Substitutions in an antibody Fv against 16S rRNA aminocarboxypropyltransferase

The binder, an antibody Fv, covered a mostly helical surface and adjoining loops on the 16S rRNA aminocarboxypropyltransferase of a Candidatus Bathyarchaeota archaeon. All structures and binding outcomes here were predicted from modeled interfaces, and none was measured.

Target: MKLYIWHLKQCDPSKCTGLKLGRKGFASLIYSRHQIPKGSILLNPLALEVLSPIDRFQAEKGGLLVLDCSWERVEESFHVKIPALNRCLPYLVAANPTNYGKPTKLSSAEAMAAALYILGFYDAARRILSIFKWGPTFLDLNREALDSYSRAQSSVQVLEAQRLFMPERNNRYSESET

Starting Fv: VH: EVQLVESGGGLVQPKGSLKLSCAASGFTFDVLYMNWVRQAPGKGLEWVARIESYGRGYVTYYADSVKDRFTISRDDSQSMLYLQMNNLKTEDTAMYYCVRTFRPYWGQGTSVTVSS VL: DIQMTQSPASLSASVGETVTITCRASGNVRNLLAWFQQKQGKSPQLLVYNANMLKDGVPSRFSGSGSGTQYSLKINSLQPEDFGSYYCQHYYNTPLTFGGGTKLEIK

The predicted pose of the binder on its target:
Amino acid sequence: MKLYIWHLKQCDPSKCTGLKLGRKGFASLIYSRHQIPKGSILLNPLALEVLSPIDRFQAEKGGLLVLDCSWERVEESFHVKIPALNRCLPYLVAANPTNYGKPTKLSSAEAMAAALYILGFYDAARRILSIFKWGPTFLDLNREALDSYSRAQSSVQVLEAQRLFMPERNNRYSESET
Amino acid sequence: EVQLVESGGGLVQPKGSLKLSCAASGFTFDVLYMNWVRQAPGKGLEWVARIESYGRGYVTYYADSVKDRFTISRDDSQSMLYLQMNNLKTEDTAMYYCVRTFRPYWGQGTSVTVSS
Amino acid sequence: DIQMTQSPASLSASVGETVTITCRASGNVRNLLAWFQQKQGKSPQLLVYNANMLKDGVPSRFSGSGSGTQYSLKINSLQPEDFGSYYCQHYYNTPLTFGGGTKLEIK
Repeated sequence: MKLYIWHLKQCDPSKCTGLKLGRKGFASLIYSRHQIPKGSILLNPLALEVLSPIDRFQAEKGGLLVLDCSWERVEESFHVKIPALNRCLPYLVAANPTNYGKPTKLSSAEAMAAALYILGFYDAARRILSIFKWGPTFLDLNREALDSYSRAQSSVQVLEAQRLFMPERNNRYSESET
Repeated sequence: EVQLVESGGGLVQPKGSLKLSCAASGFTFDVLYMNWVRQAPGKGLEWVARIESYGRGYVTYYADSVKDRFTISRDDSQSMLYLQMNNLKTEDTAMYYCVRTFRPYWGQGTSVTVSS
Repeated sequence: DIQMTQSPASLSASVGETVTITCRASGNVRNLLAWFQQKQGKSPQLLVYNANMLKDGVPSRFSGSGSGTQYSLKINSLQPEDFGSYYCQHYYNTPLTFGGGTKLEIK
């Protein structure tokens, strides 16, 4: 399956996990929206449809595309209509050092690995995470969630599955004194 | 509302057998790993066995103290977890808990006493 | 196998005090660590999971911290209902192991 990182040059290059994936040969870097493969699946947090295993055929045919920028810039990046099938990820918890334990604050590498895992490409997900010290922890933290999502037979079933893994009302973090 | 209700405990003689059951409700049982944990009277907690989900092929794990004597199993269609305990010893005397490890949730426990 | 070393084994404290309980793992458990409270005659109840995530309904005076092999549970402003036994557990790999427990008593 073809993997793409859409690099917007809007993040710190030393922290861009998508750039590292490209430099290590795991994914192809693209820099503008005219380079987006038609019929690819774009991981878009603003998408109305959640990624599910039924997207596997389309992902194999058109490729998987992840945006490589900071999460603070996501809304700006997705205002423009993009010629791809848009999917969001279900509830998952970040393992990267910047956002450890935070829901939905995934790095580009975490997002790509989660998508690969949900689509049934377990070894590919492990390989791309292996180049990060924290990478294996992402799969450990989300083990039961990712297994549940990858067994779903529709986007509706993924949404049903994620309810177990989402916090009830409040997701409170422990605080420390300054 | 999550519930785990254990049953099947009781008094049994050494070398006897018991089968513990755990009825689960209020969550999607078949996607989660399930465990048995025990606590001997006045002692700490000891993990006994684990069974993984259907998606992981129902792989099982056992503490060394119970290996080859205990068998963990599950019936996802009925949301049931089981522990078959054979060749019981006095040191197996404990409260046995059904435990979900994802945001761990514990049942109320069922008491097992192995005594002649 | 990863062993959990919990300290102290027992602790006496007054209402209003702040206490800290620690667990050291013999290997990296990648923050897959939980803290439980057990009242006498009751099953253990979850306080904190994934090292620092407070379970819904648990008072904010409880907090977890740590990473790698070193983890702590802090209880600020102890209340009468906080007395009982406390356990850490890792769930990184099998065997799943517990700390030896900490009995927290009022004095």

HC and LC mark the binder's heavy and light chains, and numbering is sequential along each chain. The incumbent is the best design at the time, on which each mutant was built.

Modeling suggested that, upon LC N52→R, the binder retained its affinity. This CDR-L2 asparagine had no stable partner, whereas arginine lay against target Y100. Meanwhile, LC Y92 lost its contact with target D140 and its backbone hydrogen bond to target R143, possibly offsetting the gain. The starting design remained the incumbent.

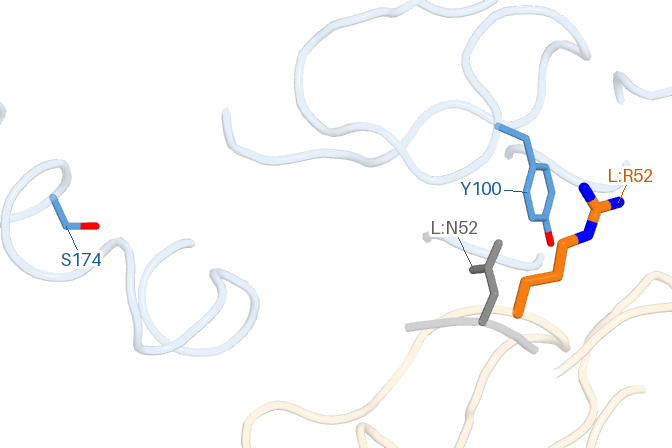
LC N52→R near target Y100 and S174, with the old side chain in gray, the new one in orange and target residues in blue. Throughout, dashed lines are the polar contacts of just the one model drawn; the description keeps to bonds found in a majority of the models.

HC Y54→P/LC N50→R was predicted to make the binder stick less tightly. HC Y54, in CDR-H2, had rested against target R151, and LC N50, in CDR-L2, against target L141. The mutant could not be placed reliably. Proline may have distorted its loop, or arginine may have suited the leucine poorly, but the effects were inseparable. Neither was kept.

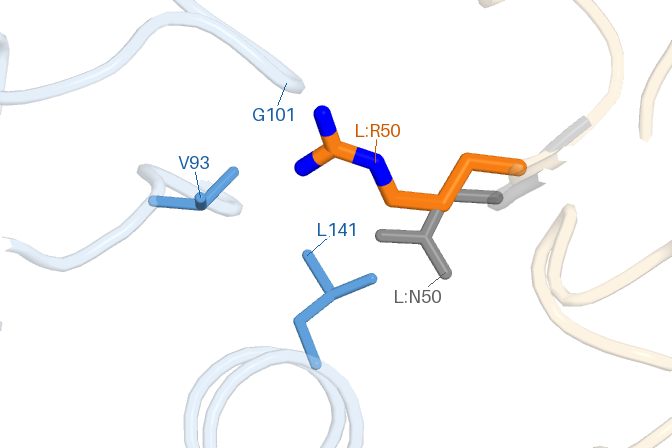
LC N50→R with target V93, G101 and L141.

In silico, the affinity of HC Y33→H/LC R30→E fell far below the incumbent's. HC Y33, in CDR-H1, had contacted target R143 and E144 and hydrogen-bonded to target D147. LC R30, in CDR-L1, had formed a salt bridge with target D140. No trustworthy structure emerged, but the shorter histidine might have missed D147, and glutamate might have repelled D140. The pair was dropped.

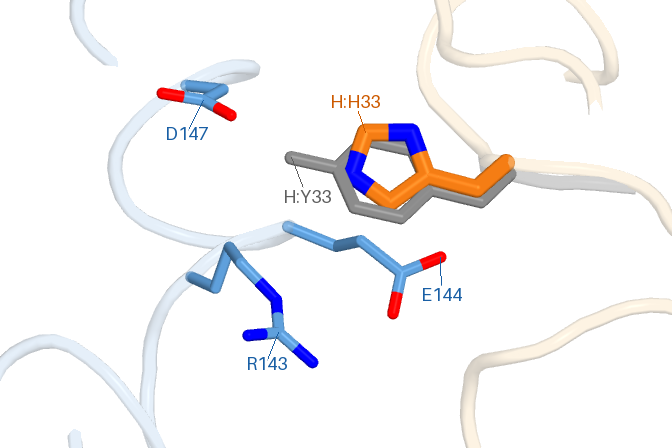
HC Y33→H, overlaid on the earlier design's pose, with target R143, E144 and D147.

Given HC F102→M, the model expected diminished binding. The CDR-H3 phenylalanine had nestled against target L164 and F165. Although the mutant's geometry was uncertain, the result suggested that a flexible hydrophobic chain was an incomplete substitute for a broad aromatic ring. Phenylalanine stayed.

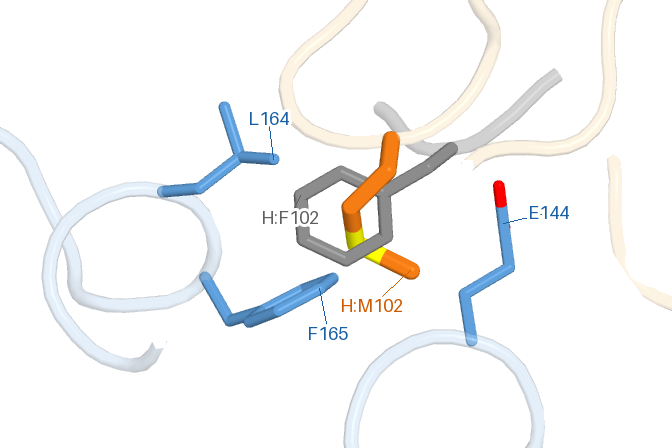
HC F102→M with target E144, L164 and F165.

Modeling suggested that, upon HC F102→E, the binder lost much of its affinity. Again there was no dependable pose. A carboxylate would probably be costly to bury against target L164 and F165, which could explain why it fared worse than methionine. The incumbent stood.

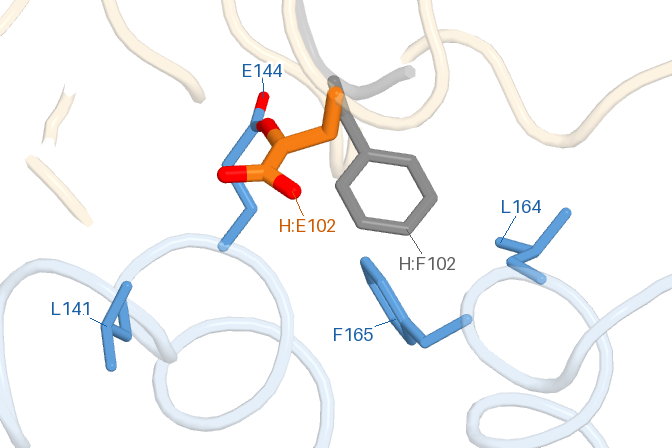
HC F102→E with target L141, E144, L164 and F165.

LC N52→T was predicted to leave the binder sticking about as before. Threonine only grazed target Y100, where asparagine had made no lasting contact, and LC Y92 lost its backbone hydrogen bond to target R143. The position seemed tolerant, and the substitution was not kept.

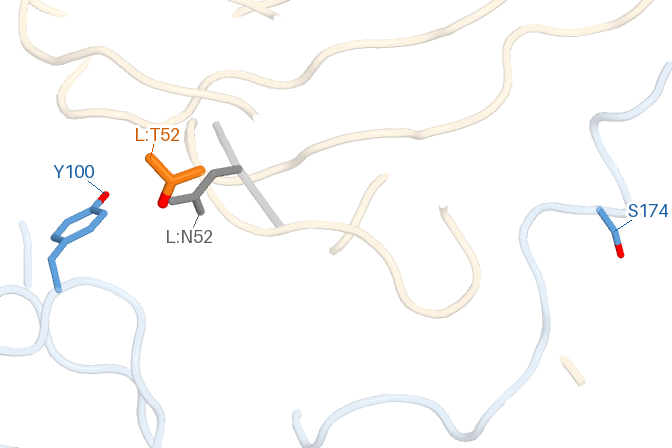
LC N52→T with target Y100 and S174.

In silico, the affinity of LC N52→R/Y91→S improved over the incumbent's. Arginine again met target Y100, and LC Y92 again lost its contacts with target D140 and R143. In CDR-L3, LC Y91 had brushed target R143, while serine made no persistent contact. Since the arginine alone had been neutral, the gain appeared to require serine, either by itself or in combination. The contacts did not explain why. This mutant became the incumbent.

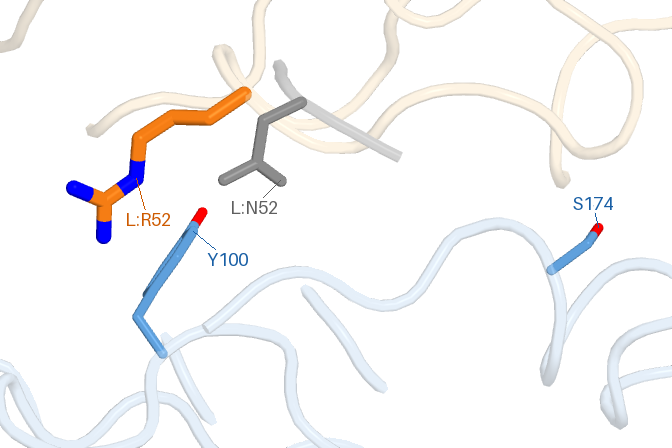
LC N52→R in the double mutant, with target Y100 and S174.

Given HC R56→W, the model expected greatly diminished binding. This CDR-H2 arginine had lain against target D147 and formed a salt bridge with it. The mutant's pose was unresolved, but a bulky, neutral indole could not supply that charge pairing, a likely reason for the loss. Arginine was retained.

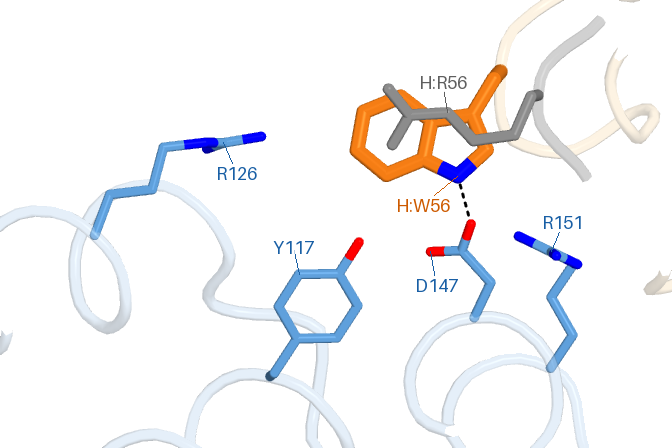
HC R56→W with target Y117, R126, D147 and R151.

Modeling suggested that, upon HC V31→L/F102→K, affinity dropped sharply. In the incumbent, HC V31 of CDR-H1 touched target S148, and HC F102 touched target F165. The new contacts could not be assigned with confidence. A poor match between lysine and the hydrophobic patch would fit the earlier losses at HC F102, though the larger leucine may also have contributed. Both were discarded.

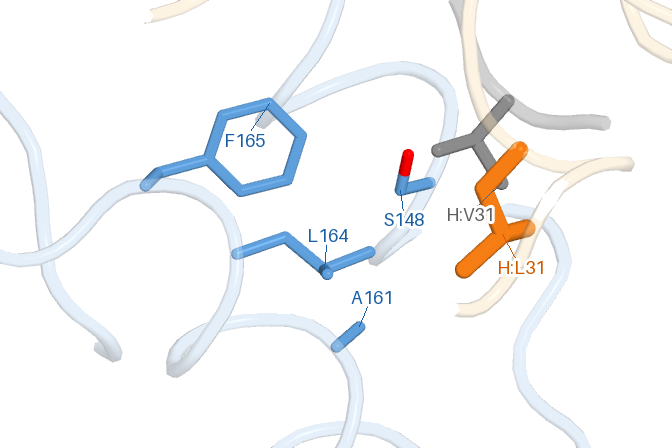
HC V31→L with target S148, A161, L164 and F165.

HC G55→A was predicted to make the binder stick far more tightly. The CDR-H2 glycine had made a backbone hydrogen bond to target R151. Alanine instead fitted against target D147 and R151, and neighboring HC R56 gained contact with target R143. The methyl group may have filled a small gap and steadied the loop. This mutant became the incumbent.

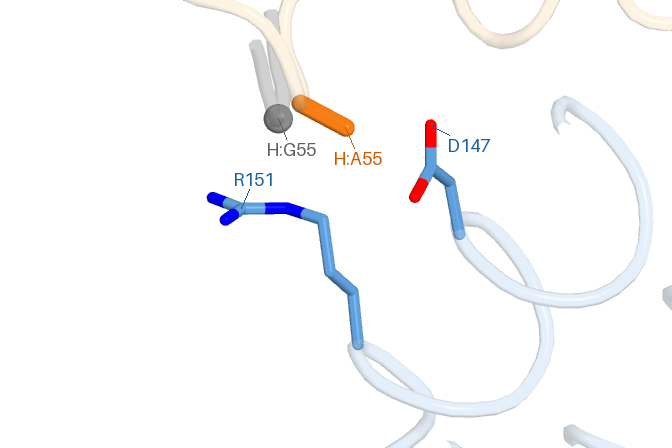
HC G55→A with target D147 and R151.

In silico, the affinity of LC L32→S declined relative to the incumbent's. The CDR-L1 leucine had leaned on target D140, but serine found no regular partner. LC N50 also lost contact with target L141, and LC M53 with target G101, suggesting that leucine's bulk supported the surrounding interface. HC R50 no longer sat near the like charge of target R143, but any relief was apparently insufficient. Leucine stayed.

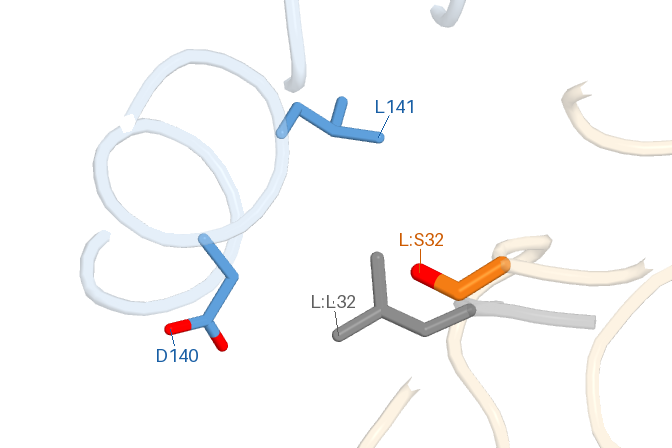
LC L32→S with target D140 and L141.

Given HC R103→N, the model expected much weaker binding. The CDR-H3 arginine had hydrogen-bonded to the backbone of target F165 and M166. Asparagine, probably too short to reach, lost those bonds. A new hydrogen bond from HC Y105 to target E168 and the separation of HC R50 from target R143 did not compensate. The incumbent was unchanged.

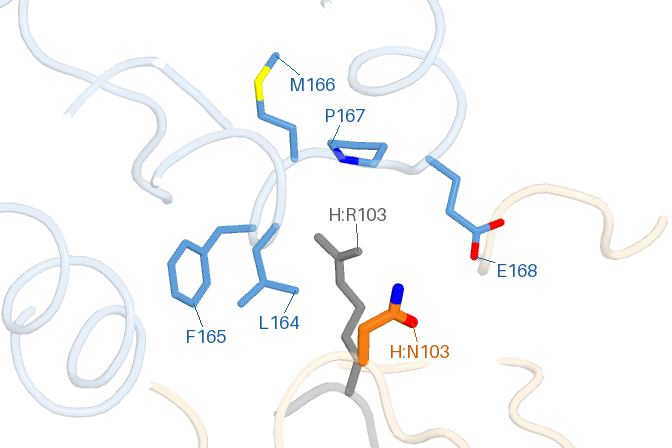
HC R103→N with target L164, F165, M166, P167 and E168.

Modeling suggested that, upon HC L32→I/LC R30→S, the binder lost a great deal of affinity. In CDR-H1, isoleucine preserved leucine's contacts with target E144 and L164 and added target F165. Serine exchanged the salt bridge to target D140 for a backbone hydrogen bond with target Y100. The missing charge pair was the likelier cause, although neither substitution was tested alone. Neither was carried forward.

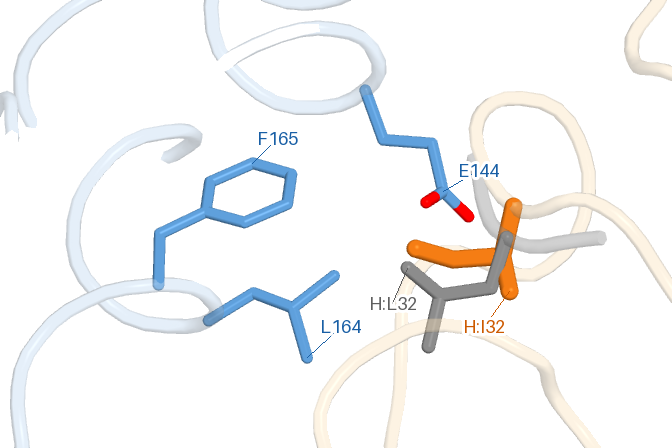
HC L32→I with target E144, L164 and F165.

HC T101→G was predicted to make the binder stick more tightly. The CDR-H3 threonine had only skimmed target R143 and E144, and glycine had no consistent contact. Elsewhere, HC E52 gained a salt bridge with target R143 as HC Y33 lost contact with that residue. HC F102 also regained target L164, and LC M53 reached target V93. Removing the branched side chain may have let the interface settle. The substitution was kept.

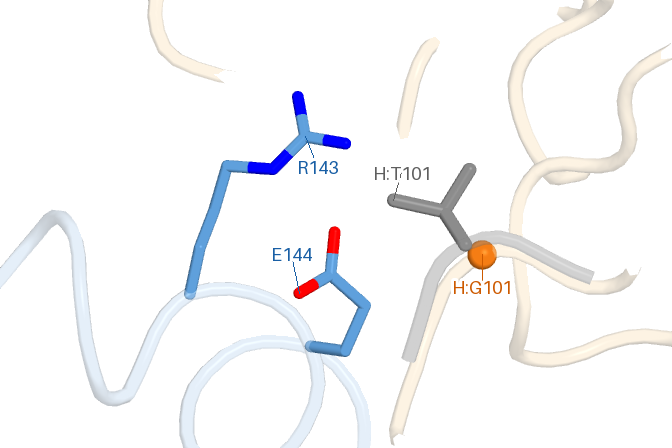
HC T101→G with target R143 and E144.

The best design overall carried HC G55→A/T101→G and LC N52→R/Y91→S. It had a confidently modeled interface and was predicted to bind far better than the starting Fv.

Final Fv: VH: EVQLVESGGGLVQPKGSLKLSCAASGFTFDVLYMNWVRQAPGKGLEWVARIESYARGYVTYYADSVKDRFTISRDDSQSMLYLQMNNLKTEDTAMYYCVRGFRPYWGQGTSVTVSS VL: DIQMTQSPASLSASVGETVTITCRASGNVRNLLAWFQQKQGKSPQLLVYNARMLKDGVPSRFSGSGSGTQYSLKINSLQPEDFGSYYCQHSYNTPLTFGGGTKLEIK

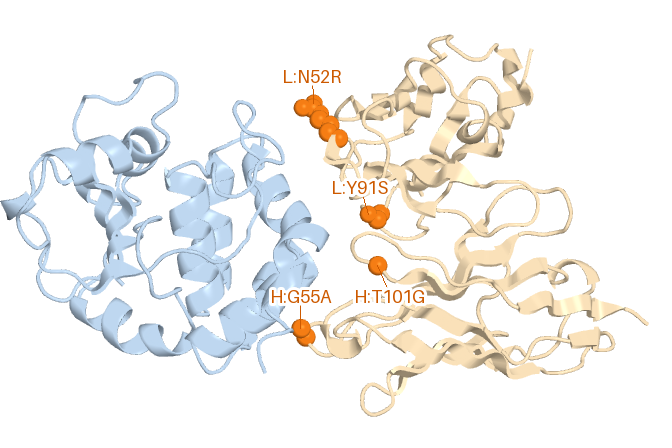
The final complex, with the target in pale blue, the binder in pale orange and side chains that differ from the start as orange spheres.

Taken together, the predictions favored charge pairing along the target's helical surface: HC R56 with target D147, HC E52 with target R143, and LC R30 with target D140. Of these, only HC R56 was tested alone. In CDR-H3, they favored aromatic HC F102 against target L164 and F165, beside the long hydrogen-bond donor HC R103 reaching the target backbone. On the light chain, they favored the bulk of LC L32 against target D140 and L141.

Small side chains were preferred at selected sites: alanine at HC 55, glycine at HC 101 and, at least alongside LC R52, serine at LC 91. The predictions argued against replacing the arginines at HC 56, HC 103 and probably LC 30, shrinking LC L32 to serine, or giving up the HC F102 ring, especially for a charged side chain.